The target is the regulatory protein RecX from Paraglaciecola, possibly a single domain of it.

Target sequence: MAENNIKIIKHTITRLLARREHSKSELFKKLIERDFEPDECRQWIAKFCESNIQSDQRFTESLIRTRTGKGVGQRRILQELKEHDIDPDVIANMFKEAQIDWFELAKKVFIKRFSEEAGTDWKARQKQQRFMYYRGFSQEQISYALESVEK

Starting minibinder: MSLEEKFDEIVKEVLEKNGGKYTEKAFIQLIGGFRRYAQKNKLPESEEKKFKKLMSEFAKAFISKLPEELREEYSELLPLLIDEIRFDEEDD

A model of the two together, with the target as the first chain:
């Protein structure tokens, strides 16, 4: 009984990482939400990071893949990664390795959402641009998507 | 290549990273390796049960080679580790 309680933080981290990749900050947040002692949480997270069982790099790769698969633009993904306190160099490297064509992703997202809307008036275009902006696309990417469907 | 052959490769890779030793670190890396393979290859839902069964078999064999004092601990934890594996892209 007492030995299991001593290792509960370790096992909680193990279970979380078995489910999916987690950032260091996400692990800490989830452990604190369970009222675990903060210094012990930090020590265990550091052990998992040092052994490469936890990796902010793998978390970043996974988040980029998951979010782009859901049609999320780079600006919003970058905001999420910053909220996870991911090293800017890791963020830059993982975006580079992903080799995502953001313009084609914007086009794909736009067509999927608005292909059945025939409206080209000012109100329709404002709605379309607002949606794409909130999805995380840049104005250039939005313009590319709008231009591609006018043909 | 069969799923069993791929699991054999994952075991070999994990052991190489750990000096050929059966340790807690190696076991946890093994579970992570199986998970990453499933996610990277986007296994369909129809294959999840078969995957979990084979993963359980390989994990149990690995646990049997851990230091004796760790075997009960990880044998008890293993069902939770298997049940909580995600095969989709969900990030909750």
């Amino acid at each position: 009984m007492a030995e299991n309680n001593i290792k509960i933080i370790k096992h909680t981290i193990t279970r979380l990482l078995a489910r999916r990749e987690h950032s260091k900050s996400e692990l800490f947040k989830k452990l604190i939400e369970r009222d675990f002692e903060p210094d012990e949480c930090r020590q265990w997270i550091a052990k998992f990071c040092e052994s490469n069982i936890q990796s902010d790099q793998r978390f970043t790769e996974s988040l980029i893949r998951t979010r782009t698969g859901k049609g999320v633009g780079q600006r919003r993904i970058l905001q999420e990664l910053k909220e996870h306190d991911i090293d800017p160099d890791v963020i830059a490297n993982m975006f580079k390795e992903a080799q995502i064509d953001w313009f084609e992703l914007a086009k794909k997202v736009f067509i999927k959402r608005f292909s059945e809307e025939a409206g080209t008036d000012w109100k329709a275009r404002q709605k379309q641009q607002r949606f794409m902006y909130y999805r995380g696309f840049s104005q250039e990417q939005i313009s590319y998507a709008l231009e591609s469907v006018e043909k | 290549m069969s799923l069993e052959e791929k699991f054999d490769e994952i075991v070999k890779e994990v052991l190489e990273k750990n000096g050929g030793k059966y340790t807690e670190k190696a076991f946890i890396q093994l579970i992570g390796g199986f998970r990453r393979y499933a996610q990277k290859n986007k296994l369909p839902e129809s294959e999840e049960k078969k995957f979990k069964k084979l993963m359980s078999e390989f994990a149990k064999a690995f646990i049997s080679k851990l230091p004796e004092e760790l075997r009960e601990e990880y044998s008890e934890l293993l069902p939770l580790l298997i049940d909580e594996i995600r095969f989709d892209e969900e990030d909750d």

All structures and binding effects here are predictions from modelled interfaces, and none is a measurement.

Does the R71Q variant bind the target less well than the starting design? No, it is predicted to bind better. Position 71, in the binder's helix 4, has no steady target contact as either arginine or glutamine. Elsewhere, binder K40 settles against the like-charged target R65, and binder E84 stops packing on target R15, neither of which explains the gain. This variant becomes the reference, on which further mutations are built.

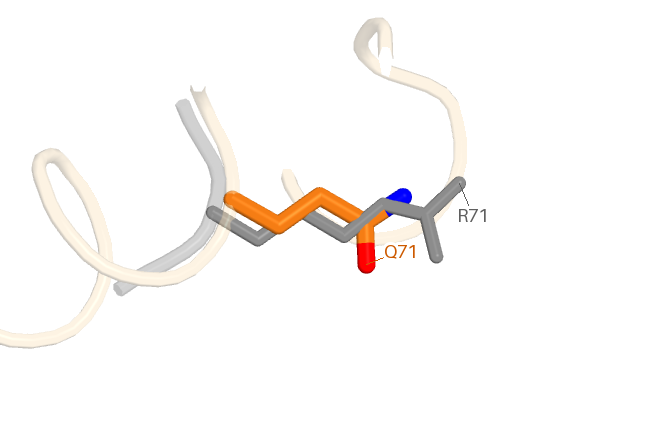
R71Q, with the old side chain gray and the new one orange; target residues, blue in the close-ups, are too distant to appear. Here and below, any dashes link polar atoms that lie close in one sampled model; the text counts only contacts that most of the models share.

Compared with the reference, does L81A have improved binding? No, predicted binding declines sharply. L81, in helix 4, lies against target T14 and R15, and with alanine the binder finds no reliable placement. The leucine probably supplies nonpolar bulk that a methyl group cannot replace.

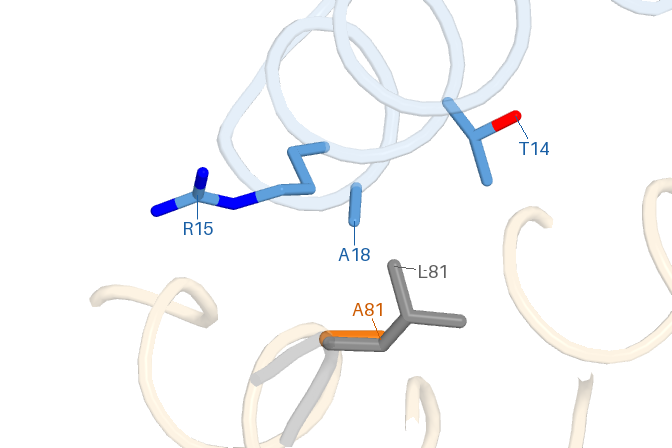
L81A, overlaid on the reference pose beside target T14, R15 and A18.

Does E73D improve or worsen binding? It worsens it greatly in the model. E73, in helix 4, packs against target K7 and H11, forms a salt bridge with K10 and hydrogen-bonds to H11. Aspartate keeps the hydrogen bond and pairs with K7, but the packing and the K10 bridge disappear, and the binder shifts. Since the charge is unchanged, glutamate's extra reach seems to matter.

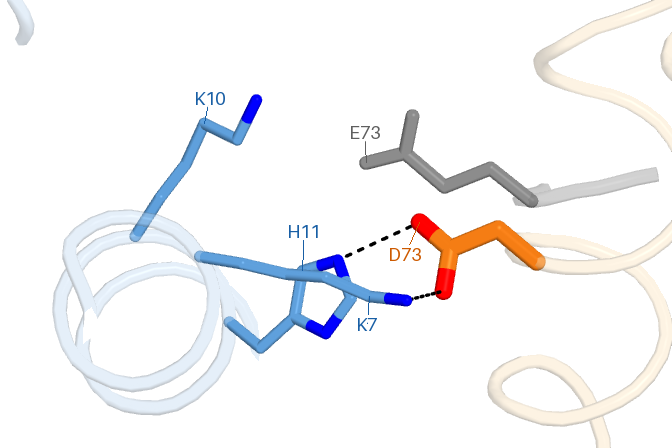
E73D with target K7, K10 and H11.

Does D92K make this a weaker binder? Yes, it is predicted to be much weaker. D92, at the tip of the binder's tail, forms salt bridges with target R19, R20 and K30, while lysine only grazes the last two. Binder Q39 also loses its hydrogen bond to the target's R19 backbone. A positive side chain is probably unwelcome in so basic a patch.

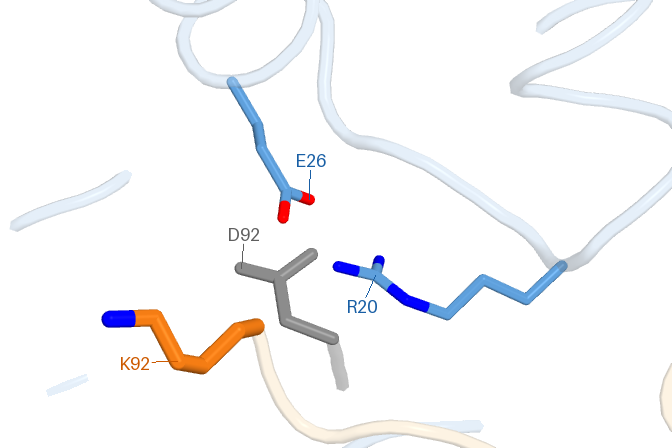
D92K near target R20 and E26.

Does the Q29L+E84H variant bind less well than the reference? Yes, far less well by prediction. Q29, in helix 2, hydrogen-bonds to the backbone of target S51, and E84, in helix 4, pairs with target R15. Leucine cannot make that hydrogen bond, histidine lacks the negative charge, and no dependable complex emerges. Either mutation could be responsible.

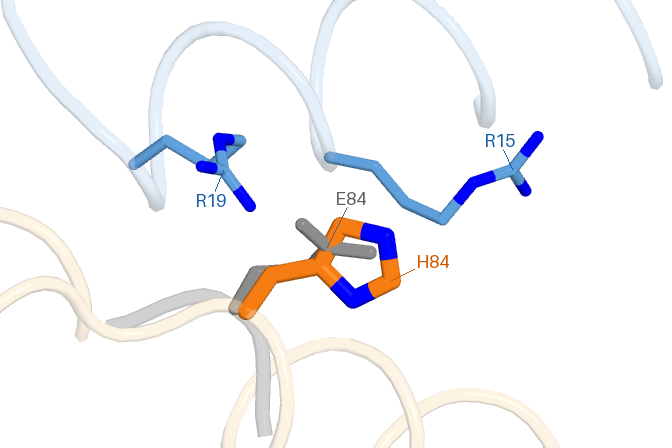
E84H with target R15 and R19.

Does E73Y+D92Y improve on the reference? No, computed binding falls steeply. Y73 only brushes target K7 and H11, giving up the glutamate's salt bridge and hydrogen bond. Y92 trades the aspartate's salt bridges for packing on target R20, F59, S62, L63 and T66, plus a hydrogen bond to S62. That surface can evidently accommodate a ring in the model, but the paired result cannot show whether the ring helps.

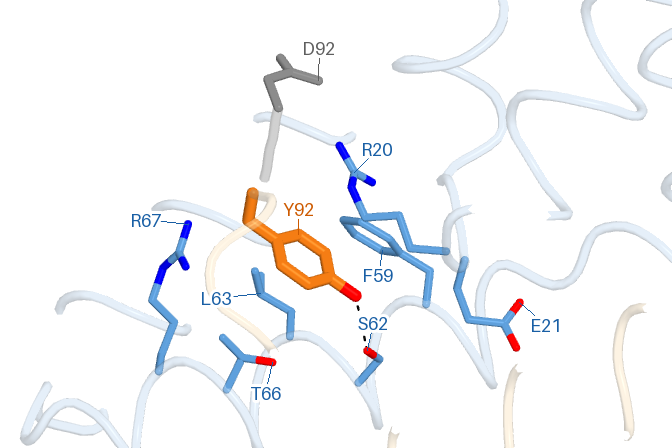
D92Y among target R20, E21, F59, S62, L63, T66 and R67.

Is E73K a help or a hindrance to binding? It is a major hindrance in the prediction, leaving no trustworthy binding arrangement. Lysine puts a positive charge where glutamate sits beside target K7 and K10, so attraction plausibly turns into repulsion.

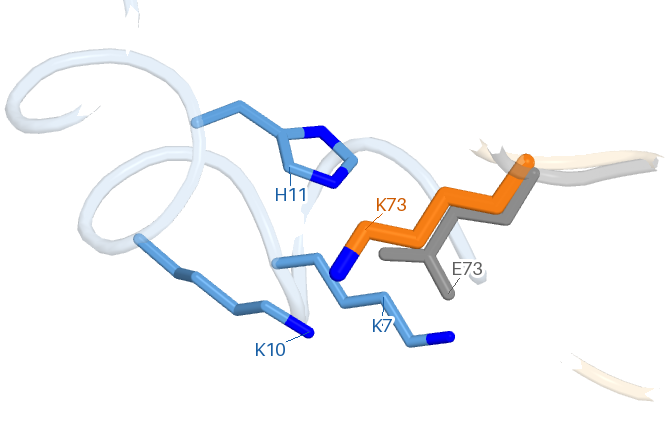
E73K, overlaid on the reference pose beside target K7, K10 and H11.

Does K40R weaken the binder? No, predicted binding is about the same. K40, in helix 2, forms a salt bridge with target E61 and rests against R65. Arginine gives up both and just skims target R58, while binder E24 and Q29 gain packing on target K10 and I53, respectively. The E61 bridge therefore looks dispensable. The reference keeps its lysine.

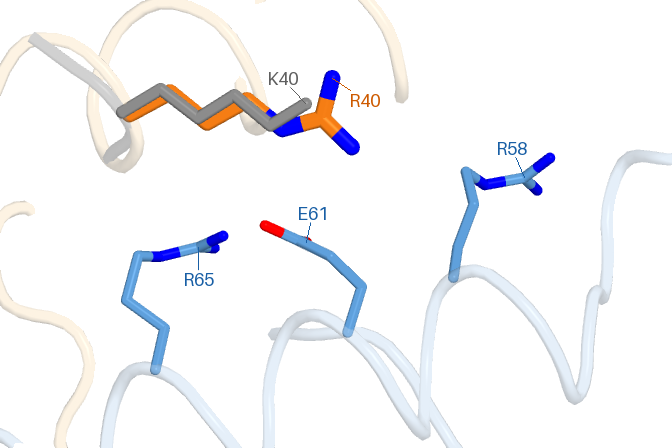
K40R near target R58, E61 and R65.

Does the I85F variant bind less well than the reference? Yes, it is expected to bind less well. I85, just past helix 4, lightly touches target A18, whereas phenylalanine finds no steady partner. The binder shifts, and its K25, I28 and Q29 lose contacts with target S51 and I53. The larger ring may disturb how helix 2 is seated.

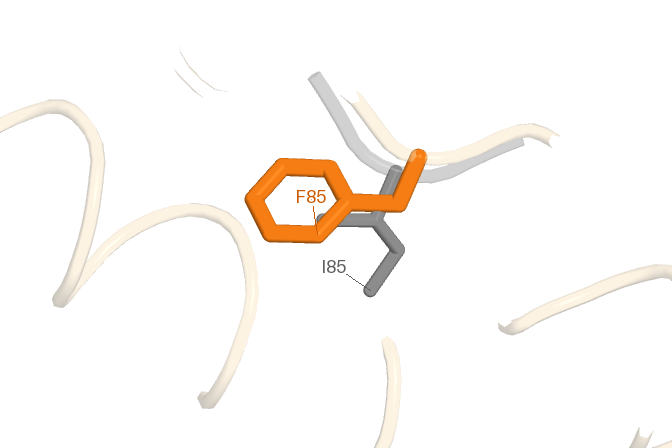
I85F, with no target residue near enough to be shown.

Is binding better with L80D+R86N than with the reference? No, modelled binding declines. In helix 4, L80 only grazes target R15, and aspartate packs against it without forming a salt bridge. In the tail, asparagine keeps R86's packing on target R19 and removes a pairing of like charges. Both changes look harmless, but binder E84 loses its bridge to R15, which may contribute to the decline. Neither mutation can be singled out.

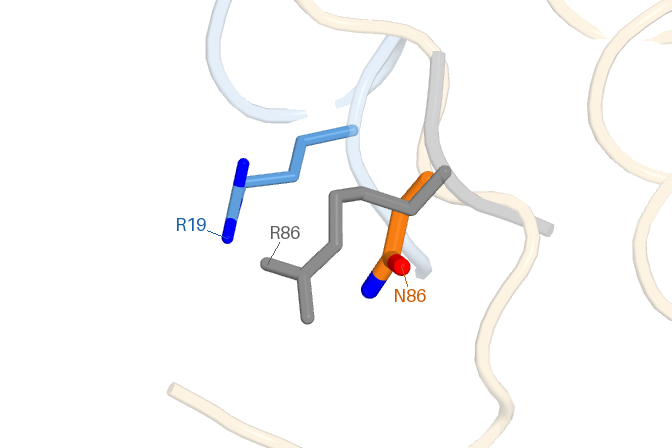
R86N beside target R19.

Does Q29A+Y74H improve or worsen binding? It worsens it severely, according to the model, and no convincing complex forms. Alanine cannot make Q29's hydrogen bond to the target's S51 backbone, while histidine replaces a helix 4 tyrosine that only just reaches target K10. Both variants lacking Q29 fare badly, which hints at its importance, though each carries a second mutation.

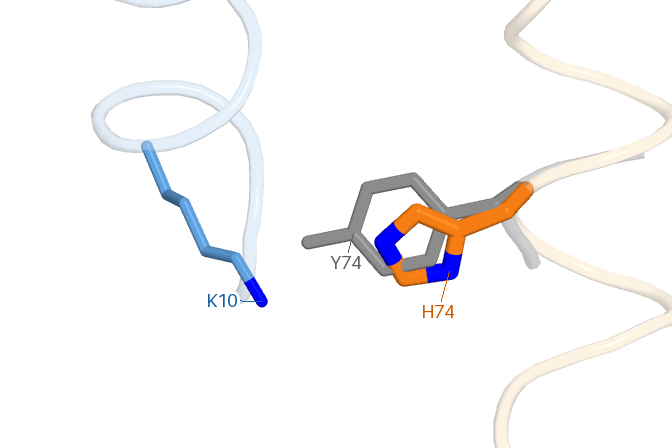
Y74H, overlaid on the reference pose beside target K10.

Does K25D make the binder weaker? Yes, it is predicted to be far weaker, with no reliable placement on the target. K25, in helix 2, packs against target S51 and I53. Lysine's long hydrocarbon stem probably suits that spot better than a short carboxylate, although length and charge change together here.

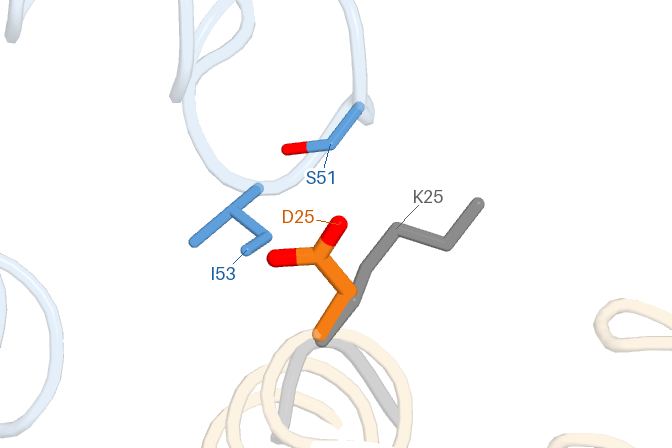
K25D, overlaid on the reference pose beside target S51 and I53.

Does the K40Q variant bind less well than the reference? Yes, much less well in the model. Glutamine loses K40's contacts with target E61 and R65. Nearby in helix 2, R35, R36 and Q39 lose contacts with target R20, E21 and R19, respectively. Because arginine is tolerated without the E61 bridge, a long, positive side chain may matter more than that particular pairing.

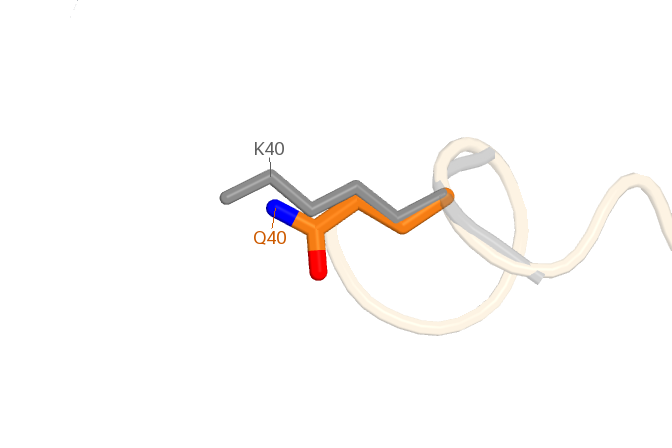
K40Q, with no target residue within drawing range.

Does E84F bind better than the reference? No, predicted binding drops heavily. Phenylalanine exchanges the salt bridge with target R15 for packing on T14, L17, A18 and I53. The binder moves, however, and helix 2 loses its contacts with target S51. The ring seems to gain its nonpolar surroundings at the expense of the original fit.

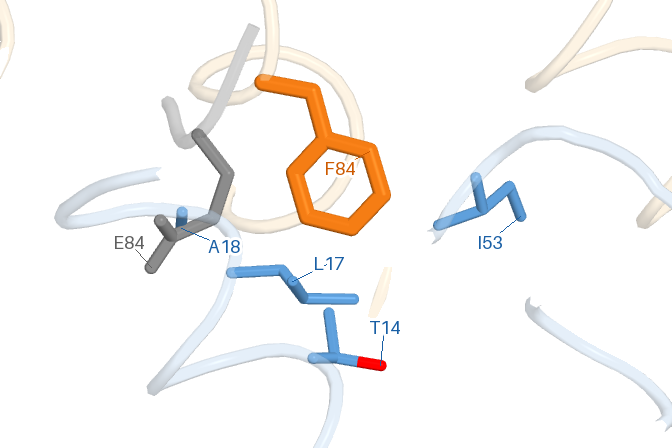
E84F with target T14, L17, A18 and I53.

Does I28L+L77F strengthen or weaken binding? It weakens predicted binding greatly, leaving no credible docked structure. I28, in helix 2, rests on target T14 and I53, and L77, in helix 4, on H11 and R15. Both replacements remain hydrophobic, so shape or size is the likely problem at one or both positions.

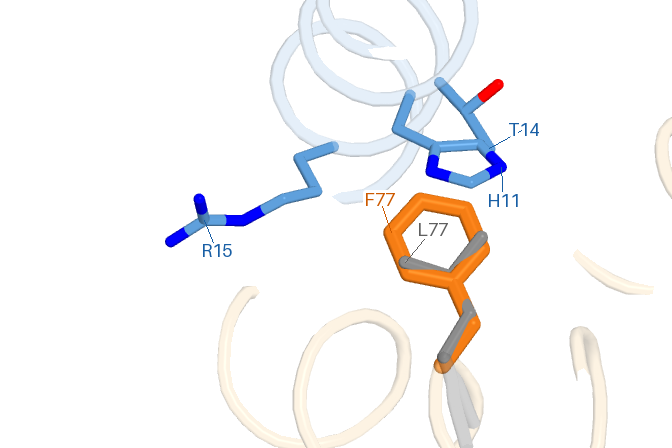
L77F, overlaid on the reference pose beside target H11, T14 and R15.

Does F34M make this a weaker binder? No, it is predicted to be a stronger one. Neither side chain at this helix 2 position touches the target consistently. Binder Q29 gains packing on target I53, and binder E84 on R15 and A18, while binder K40 stops packing on R65. Flexible methionine may let the helices settle differently, but the contacts give no direct explanation. F34M joins R71Q in the reference.

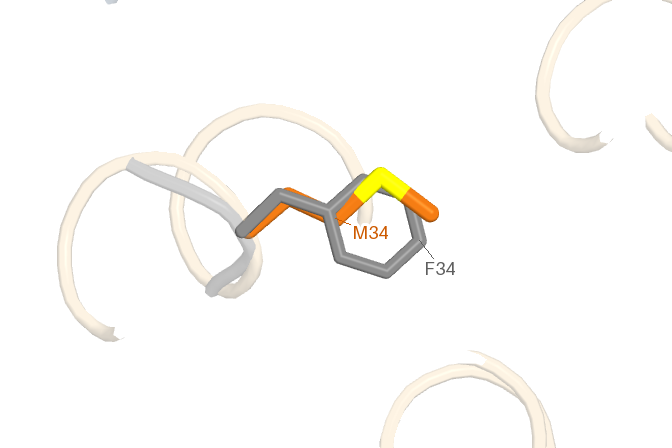
F34M, with no target residue close enough to appear.

Does the L80E+E90F variant bind less well than this reference? No, computed binding is better. E80 keeps the leucine's packing on target R15 and adds a salt bridge, as binder E84 loses its own. In the tail, E90's backbone hydrogen bond to target R19 gives way to F90 packing on R20, F59, S62, L63 and T66, the surface that Y92 occupies in E73Y+D92Y. Binder E89 and D91 pick up contacts with R19. Both the charge pairing and the nonpolar packing plausibly help, but their shares cannot be separated. Both mutations enter the reference.

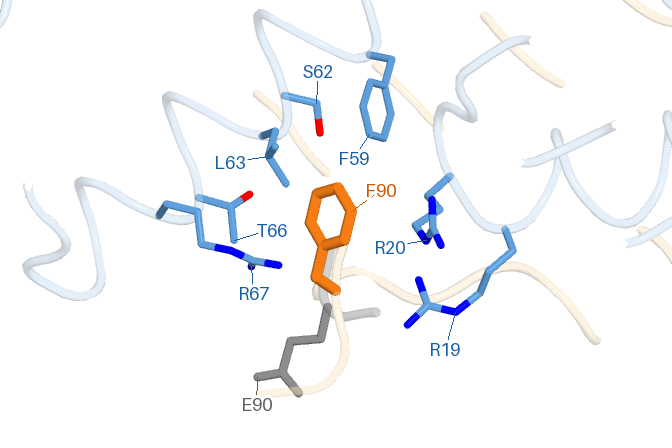
E90F among target R19, R20, F59, S62, L63, T66 and R67.

Compared with the reference, does E73W improve binding? No, predicted binding declines drastically, with no dependable complex. E73 here bridges to both target K7 and K10 and hydrogen-bonds to H11. A bulky, neutral tryptophan cannot form those bridges, consistent with this site needing both negative charge and the right length.

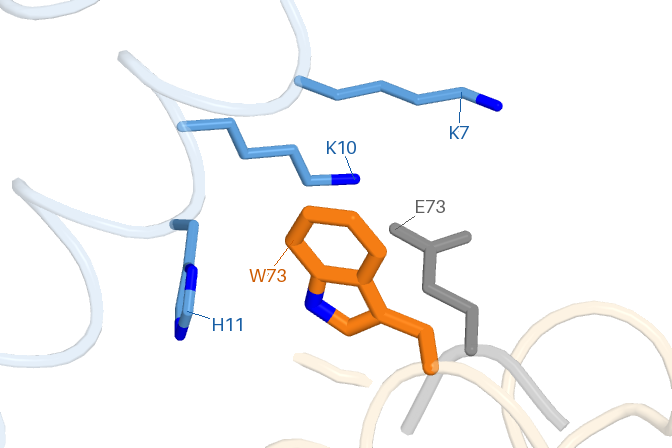
E73W, overlaid on the reference pose beside target K7, K10 and H11.

The best design overall is R71Q+F34M+L80E+E90F, which is predicted to bind far better than the start.

Final sequence: MSLEEKFDEIVKEVLEKNGGKYTEKAFIQLIGGMRRYAQKNKLPESEEKKFKKLMSEFAKAFISKLPEELQEEYSELLPELIDEIRFDEFDD

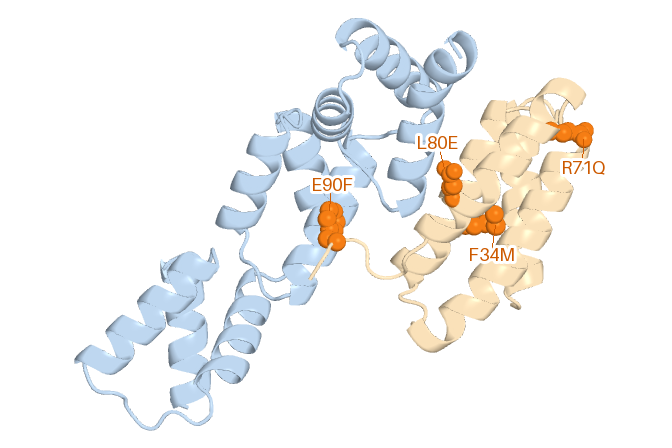
The whole final complex, with the target pale blue, the binder pale orange and the mutated side chains as orange spheres.

Against RecX, the predictions favor a binder that meets basic residues with well-placed acids and covers the nonpolar surfaces nearby. In helix 4, they favor glutamate at 73 for target K7, K10 and H11, leucine at 81 for T14 and R15, and glutamates at 80 and 84 around R15. In helix 2, they favor lysine at 25 against target S51 and lysine or arginine at 40. Evidence from paired mutations supports, less firmly, keeping Q29, I28 and L77. The favored tail stays acidic, including D92, while laying F90 across target F59, L63 and T66. Away from the contact surface, M34 and Q71 are preferred for reasons that remain unclear.

The predictions argue against reversing the charge at 25, 73 or 92, removing it at 40, shortening the side chain at 73 or 81, and placing large aromatic rings at 73, 84 or 85.